Researcher: The target is a polyketide biosynthesis acyl carrier protein from Streptomyces. Its site is mostly helical, with an adjoining loop, and our binder is a nanobody.

Target sequence: MDETTAFEAVRSSTLEVLPGLDPAAVTLDGSLSDLGANSIDRTEITTLAMERLDITVPVTEFHAVRNIASLVELLRKYG

Starting nanobody: QLQLVETGGGLVKPGGSLRLSCVVSGFSLSFYWMAWVRQAPGKELEWVSSILQILSIIYYEDSVKGRFTISTDNAKNTLYLQMSSLKPEDTAVYYCARGRWRDGELIITHWGQGTQVTVSS

Here is the predicted structure of the unmutated complex.
Amino acid sequence: MDETTAFEAVRSSTLEVLPGLDPAAVTLDGSLSDLGANSIDRTEITTLAMERLDITVPVTEFHAVRNIASLVELLRKYG
Amino acid sequence: QLQLVETGGGLVKPGGSLRLSCVVSGFSLSFYWMAWVRQAPGKELEWVSSILQILSIIYYEDSVKGRFTISTDNAKNTLYLQMSSLKPEDTAVYYCARGRWRDGELIITHWGQGTQVTVSS
Repeated sequence: MDETTAFEAVRSSTLEVLPGLDPAAVTLDGSLSDLGANSIDRTEITTLAMERLDITVPVTEFHAVRNIASLVELLRKYG
Repeated sequence: QLQLVETGGGLVKPGGSLRLSCVVSGFSLSFYWMAWVRQAPGKELEWVSSILQILSIIYYEDSVKGRFTISTDNAKNTLYLQMSSLKPEDTAVYYCARGRWRDGELIITHWGQGTQVTVSS
């Protein structure tokens, strides 16, 4: 899948889990933790994005995720 | 297709033990909030225990704490509830469930069909 599709799934999931957040604050260069997502929030965002993209990603792949860009690239790898 | 299938229910005497199993398919359970919820005859649904495996988070309802243990086997994609020191008030249909964390509470989005546990002399 293309980057825009994966990014929009992450962005829409982030805004759903953190509803007070400015939509423009979600950028590829940013991180979910800097946006205020704790570990539970980040898990919810990730699973919601995977559901929206209809993909499954092995748990072990997430060790390399450091920011929204690396999360998006991981989702693209499985889509 | 997403499925949650409970097994292991049965008739047991007070003080006895049972292990419930829930085999899930269509998703990897370690990523999702998983729960056991029960319904005694004529009563409302009662949350029993929940787990988020990837963060090693486990919760229990106060009345089962110390008697019930929730766990997972990721290789088998299976959720367990080990029940010991069973009491007649534990009699219920037990449901395996998947939920989503929202505003500090667990909202159940998917249910199994349930398995009957009867604790009686």

Modeller: All structures and binding outcomes here are computed, not measured. Numbering runs sequentially along each chain, without an antibody scheme. Each step mutates the working design, meaning the best nanobody so far.

Researcher: If the starting design acquires Y32Q, which way does binding move?

Modeller: Sharply downward, the prediction says. Tyr32, in the binder's CDR1 loop, rests against target Thr47 and hydrogen-bonds to target Glu51. Glutamine can form hydrogen bonds but has no ring, and the variant finds no reliable pose.

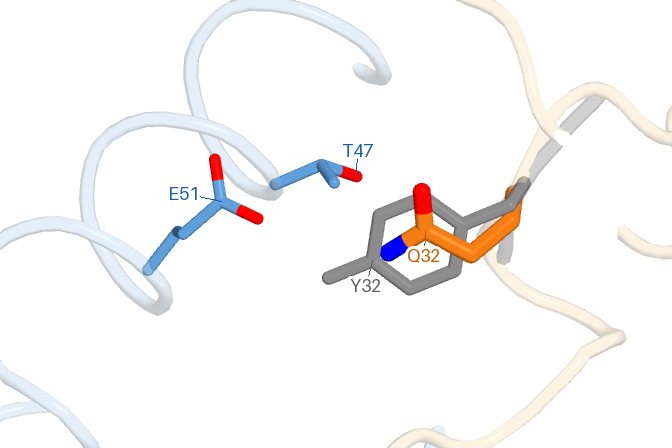
Y32Q beside target Thr47 and Glu51, with the old side chain gray, the new one orange and target residues blue. Each close-up shows one of several predicted models, with close polar atoms joined by dashes; the description keeps to bonds found in a majority of the models.

Researcher: Would Y32N raise or lower binding?

Modeller: Lower it, as modelled. The shorter asparagine only grazes target Thr47 and Glu51. Binder Phe31 also trades its packing on Thr47 for a backbone hydrogen bond, and binder Arg100 loses its salt bridge to target Glu44.

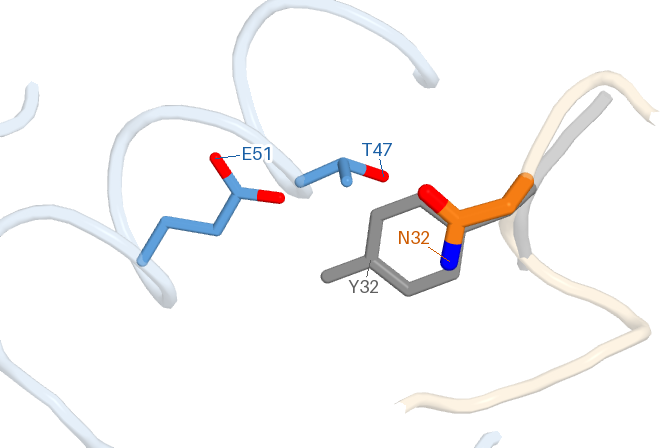
Y32N with target Thr47 and Glu51.

Researcher: Would swapping in the Y32K variant improve our hit?

Modeller: No, it is a large predicted setback, with no dependable pose. Lysine could in principle pair with target Glu51, but a flexible, charged chain apparently cannot replace tyrosine's ring against target Thr47.

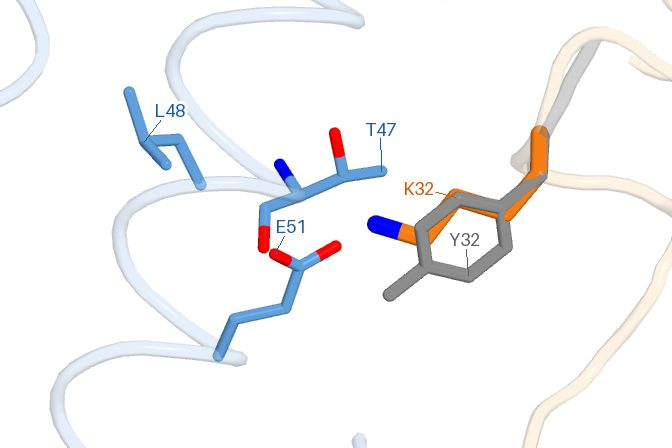
Y32K laid onto the earlier pose, with target Thr47, Leu48 and Glu51.

Researcher: Where does binding go with F31Q, W33Y and R102L together?

Modeller: Far downward, in the prediction. Binder Phe31 packs against target Thr47, Met50, Val59 and Phe62, and binder Trp33 brushes target Ile40 and Glu44. In CDR3, Arg102 forms salt bridges with target Glu16 and Glu44. Losing either hydrophobic packing or charge could hurt, but the variant's placement is uncertain and no single mutation can be blamed.

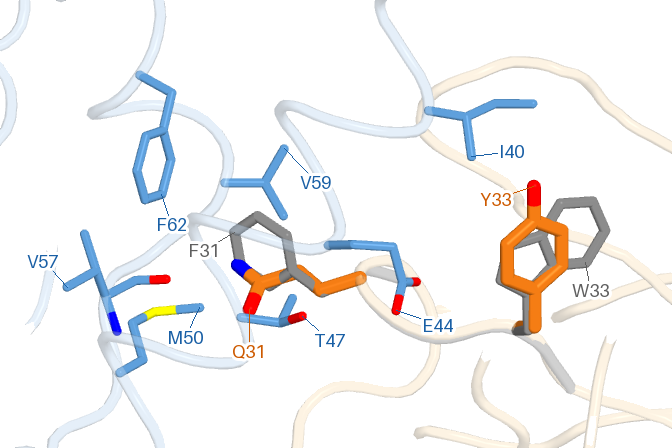
F31Q and W33Y laid onto the earlier pose, with target residues including Ile40, Glu44, Met50 and Phe62.

Researcher: Should R98I strengthen or weaken binding?

Modeller: It is expected to weaken it. Arg98 in CDR3 forms a salt bridge with target Glu51, whereas uncharged isoleucine makes no lasting contact. Binder Arg100 also loses its bridge to target Glu44. New contacts, including binder Trp33 with target Ile40 and binder Trp101 with target Asp41, apparently do not compensate.

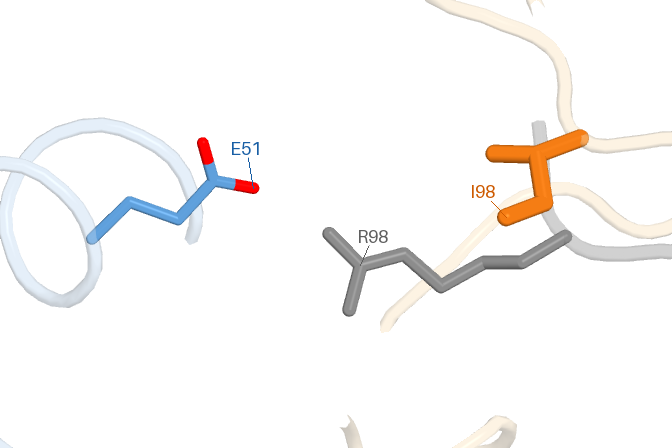
R98I with target Glu51.

Researcher: Would a variant with Y32Q, I54V and L55F serve us better?

Modeller: No, it is computed to be far worse, without a trustworthy pose. In CDR2, Ile54 lies against target Val59, and Leu55 against target Ser39 and Ile40. Y32Q is already very damaging alone, so this step says little about the other mutations.

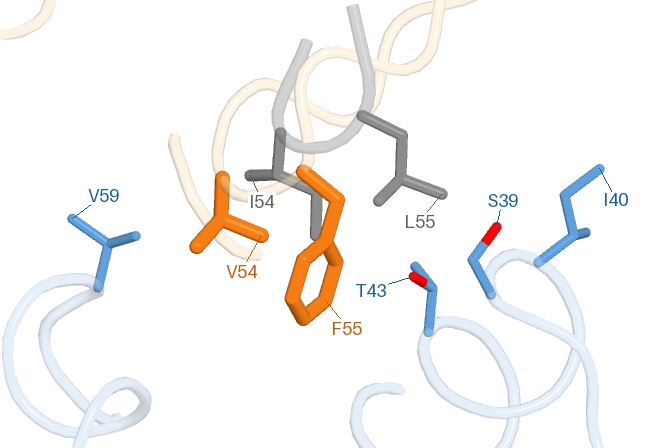
L55F and I54V with target Ser39, Ile40, Thr43 and Val59.

Researcher: If the working design acquires L52S, which direction does binding take?

Modeller: Steeply downward, as predicted here. Leu52 in CDR2 sits against target Thr43. Small, polar serine probably cannot cover that threonine's methyl group, and no convincing complex emerges.

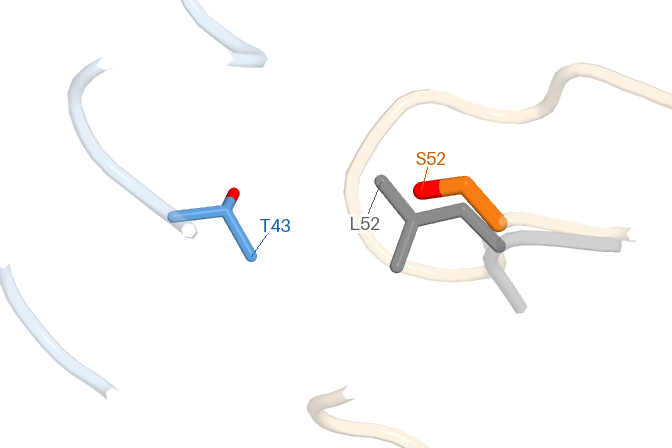
L52S laid onto the earlier pose, with target Thr43.

Researcher: Would L55F alone raise or lower binding?

Modeller: Lower it greatly, by the prediction. Binder Leu55 fits against target Ser39 and Ile40, while the variant has no settled placement. Both side chains are hydrophobic, so the ring's size or shape is the likely problem.

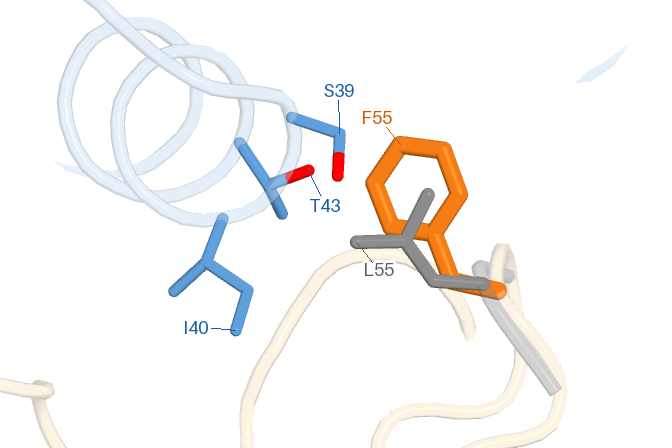
L55F with target Ser39, Ile40 and Thr43.

Researcher: Would switching to F31L improve the hit?

Modeller: Yes, it is a predicted improvement and becomes the working design. In CDR1, leucine keeps phenylalanine's contacts with target Met50, Val59 and Phe62 but gives up packing on Thr47. This hydrophobic patch may accommodate a smaller aliphatic side chain more comfortably, though the contacts alone do not explain the gain.

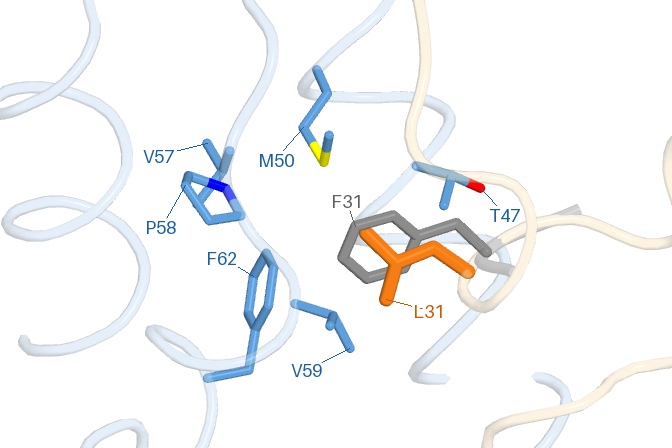
F31L with target residues including Thr47, Met50, Val59 and Phe62.

Researcher: Add W101I to that design, and which way does binding move?

Modeller: A long way down, as modelled. Trp101 in CDR3 lies against target Ile40 and Glu44, with a backbone hydrogen bond to the latter. The variant cannot be placed reliably, suggesting that branched isoleucine is a poor substitute for a broad, flat ring.

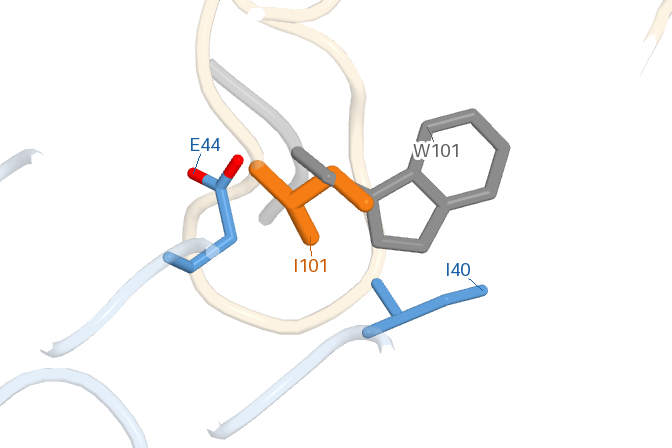
W101I laid onto the earlier pose, with target Ile40 and Glu44.

Researcher: Is F27P expected to raise or lower binding?

Modeller: The prediction is lower. Phe27 in CDR1 only skims target Thr56, and proline has no persistent contact. So small a contact explains little; proline may instead distort the binder's loop.

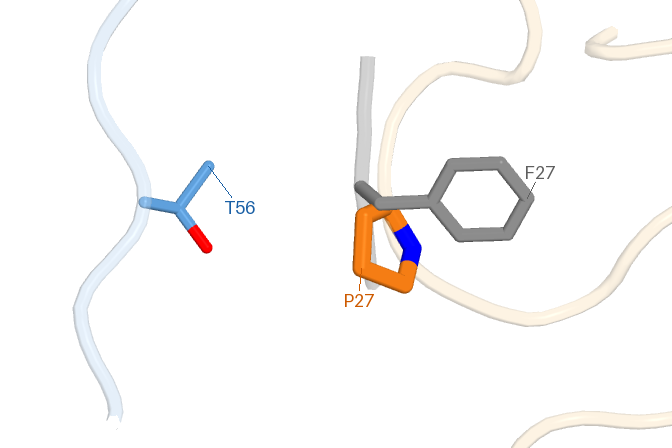
F27P with target Thr56.

Researcher: Would the R100N variant be an improvement?

Modeller: No, a major computed setback, with no clear pose. Arg100 in CDR3 only lightly touches target Glu44, Leu48 and Glu51 in this working design, so direct contacts do not explain the size of the loss. Its positive charge near those glutamates may be what matters.

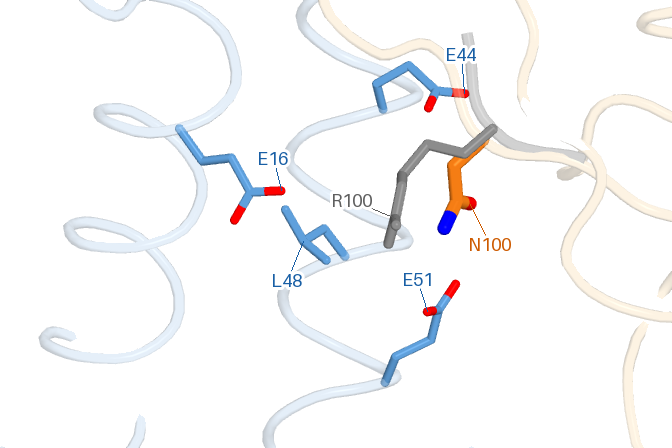
R100N laid onto the earlier pose, with target Glu16, Glu44, Leu48 and Glu51.

Researcher: Where would S30M move binding?

Modeller: Probably nowhere; the prediction stays about flat. Ser30 in CDR1 grazes target Val59, and the longer methionine packs against it. That added contact brings no clear benefit, so the working design keeps serine.

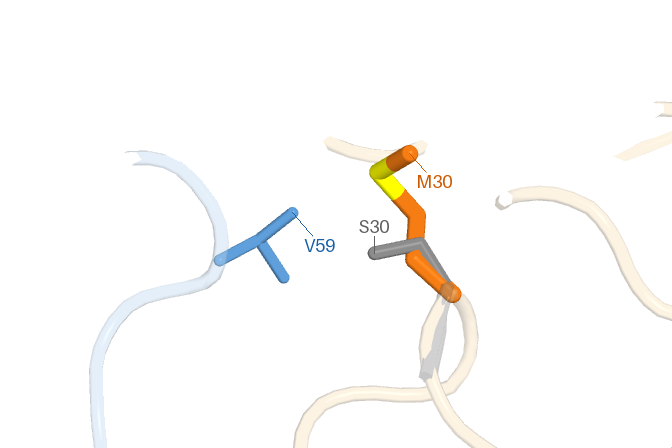
S30M with target Val59.

Researcher: Does I57V raise or lower binding?

Modeller: It lowers predicted binding. Ile57 in CDR2 rests on target Ile40. Valine, one carbon smaller, no longer holds that contact, so reach seems to matter.

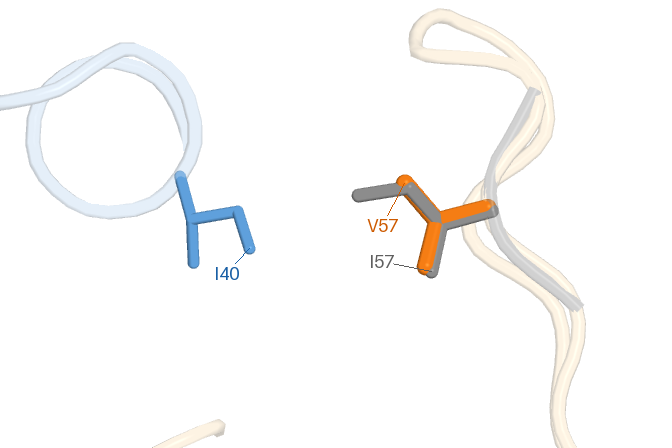
I57V with target Ile40.

Researcher: Would trading the working design for the S30G variant help?

Modeller: Yes, modelled binding improves, and we carry S30G forward. Like serine, glycine only brushes target Val59, but binder Ser28 gains a hydrogen bond to the backbone of target Val57. Glycine's flexibility may let CDR1 settle against the target's loop.

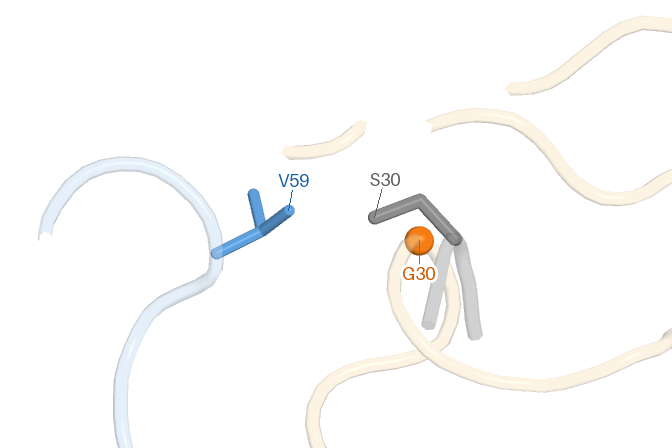
S30G with target Val59.

Researcher: With L31I, W101F and D103N added together, which way does binding go?

Modeller: Upward, in the prediction, and all three join the working design. Binder Leu31 contacts target Met50, Val59 and Phe62, while isoleucine contacts Thr46, Thr47 and Phe62. Binder Phe101 preserves tryptophan's packing on target Ile40 and Glu44 and its backbone hydrogen bond.

Binder residue 103 has no stable contact either way, though removing a negative charge may suit this acidic site. Binder Ser28 also shifts its hydrogen bond to the backbone of target Val59. The gain cannot be assigned to any one mutation.

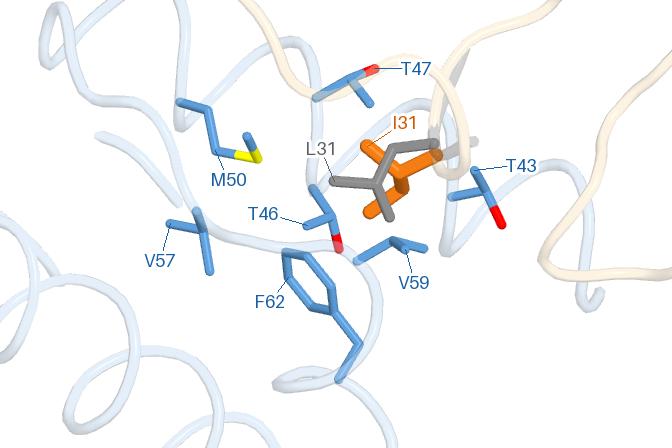
L31I with target residues including Thr46, Thr47, Met50, Val59 and Phe62.

Researcher: Relative to that design, would Y32H raise or lower binding?

Modeller: Lower it, as computed. Histidine still lies against target Thr47, as tyrosine does, but other contacts disappear: binder Ile31 with target Thr46, binder framework Asn74 with target Val59, and binder Arg100's hydrogen bond to Thr47. The smaller ring may subtly change how the nanobody sits.

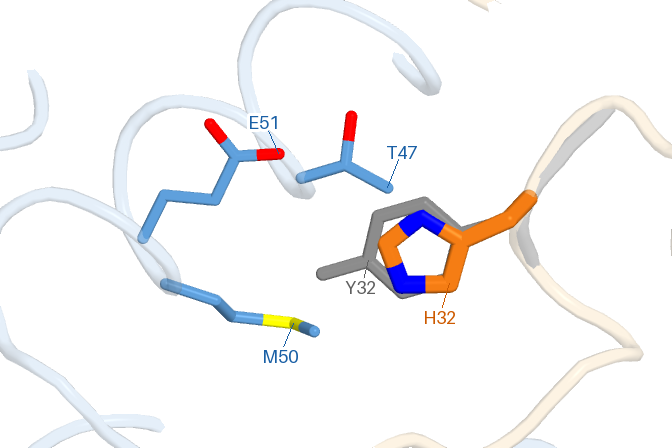
Y32H with target Thr47, Met50 and Glu51.

Researcher: Would combining S28Y, Y32S and R102H improve our hit?

Modeller: No, a large setback is predicted, and the pose is unresolved. The mutations replace Ser28, which bonds to target Val59's backbone, Tyr32, which covers target Thr47, and Arg102, which pairs with target Glu16. Any of them could contribute.

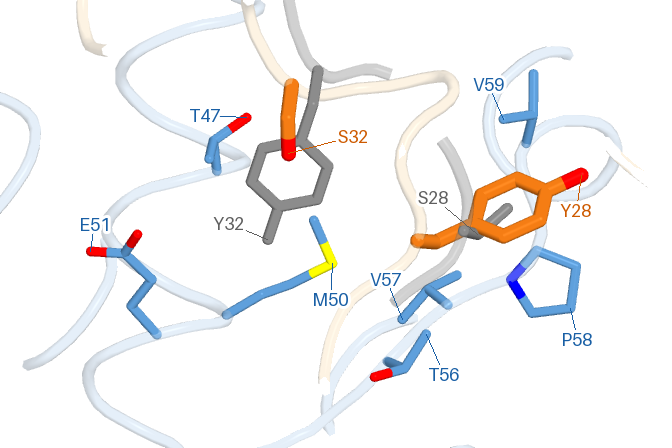
S28Y and Y32S with target residues including Thr47, Glu51 and Val59.

Researcher: If the working design takes G30S, L55I and I57K, where does binding head?

Modeller: Far downward, as modelled, with no credible pose. G30S undoes an earlier gain near target Val59. L55I changes the branching against target Ser39 and Ile40, and I57K puts a charge where the binder meets hydrophobic Ile40. Their effects cannot be separated here.

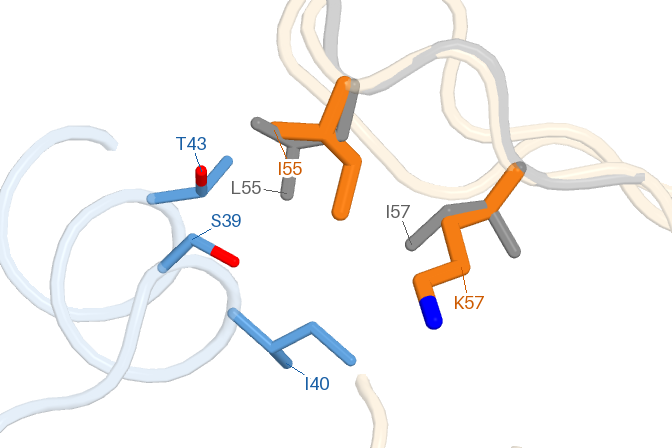
L55I and I57K laid onto the earlier pose, with target Ser39, Ile40 and Thr43.

Researcher: Which design comes out best overall?

Modeller: The one carrying S30G, F31I, W101F and D103N relative to the start. Its predicted binding is far better, and its interface is modelled with confidence.

Final sequence: QLQLVETGGGLVKPGGSLRLSCVVSGFSLGIYWMAWVRQAPGKELEWVSSILQILSIIYYEDSVKGRFTISTDNAKNTLYLQMSSLKPEDTAVYYCARGRFRNGELIITHWGQGTQVTVSS

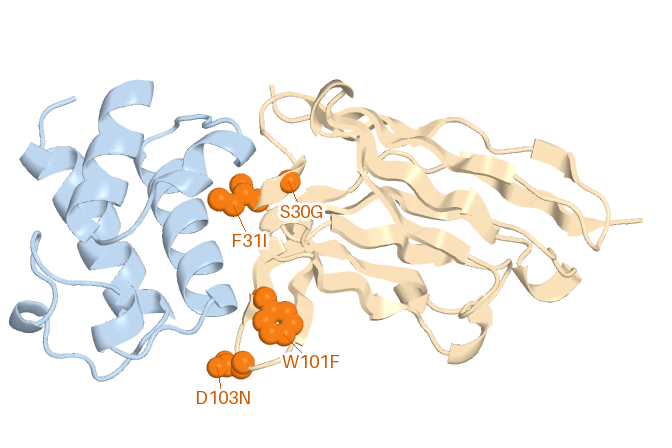
The whole final complex, with the target pale blue, the binder pale orange and side chains that differ from the start as orange spheres.

Researcher: So what does this target want from a binder?

Modeller: The predictions favor closely fitted hydrophobic contacts beside positive charge. In CDR1, they favor glycine at 30, leucine or isoleucine at 31 against target Phe62, and tyrosine at 32 over target Thr47, with binder Ser28 bonding to the target loop's backbone. In CDR2, aliphatic Leu52, Ile54, Leu55 and Ile57 cover target Ser39, Ile40, Thr43, Val59 and Phe62. In CDR3, they favor an aromatic ring at 101 against target Ile40 and Glu44, and arginines at 98, 100 and 102 facing target Glu16, Glu44 and Glu51. Binder Ser28, Ile54 and Arg102 never change alone, so their importance is less certain.

The predictions argue against replacing binder Tyr32, removing the charge at 98 or 100, shortening 52 or 57, or putting proline at 27. Hydrophobicity alone appears insufficient, since phenylalanine at 55 and isoleucine at 101 both sharply reduce predicted binding.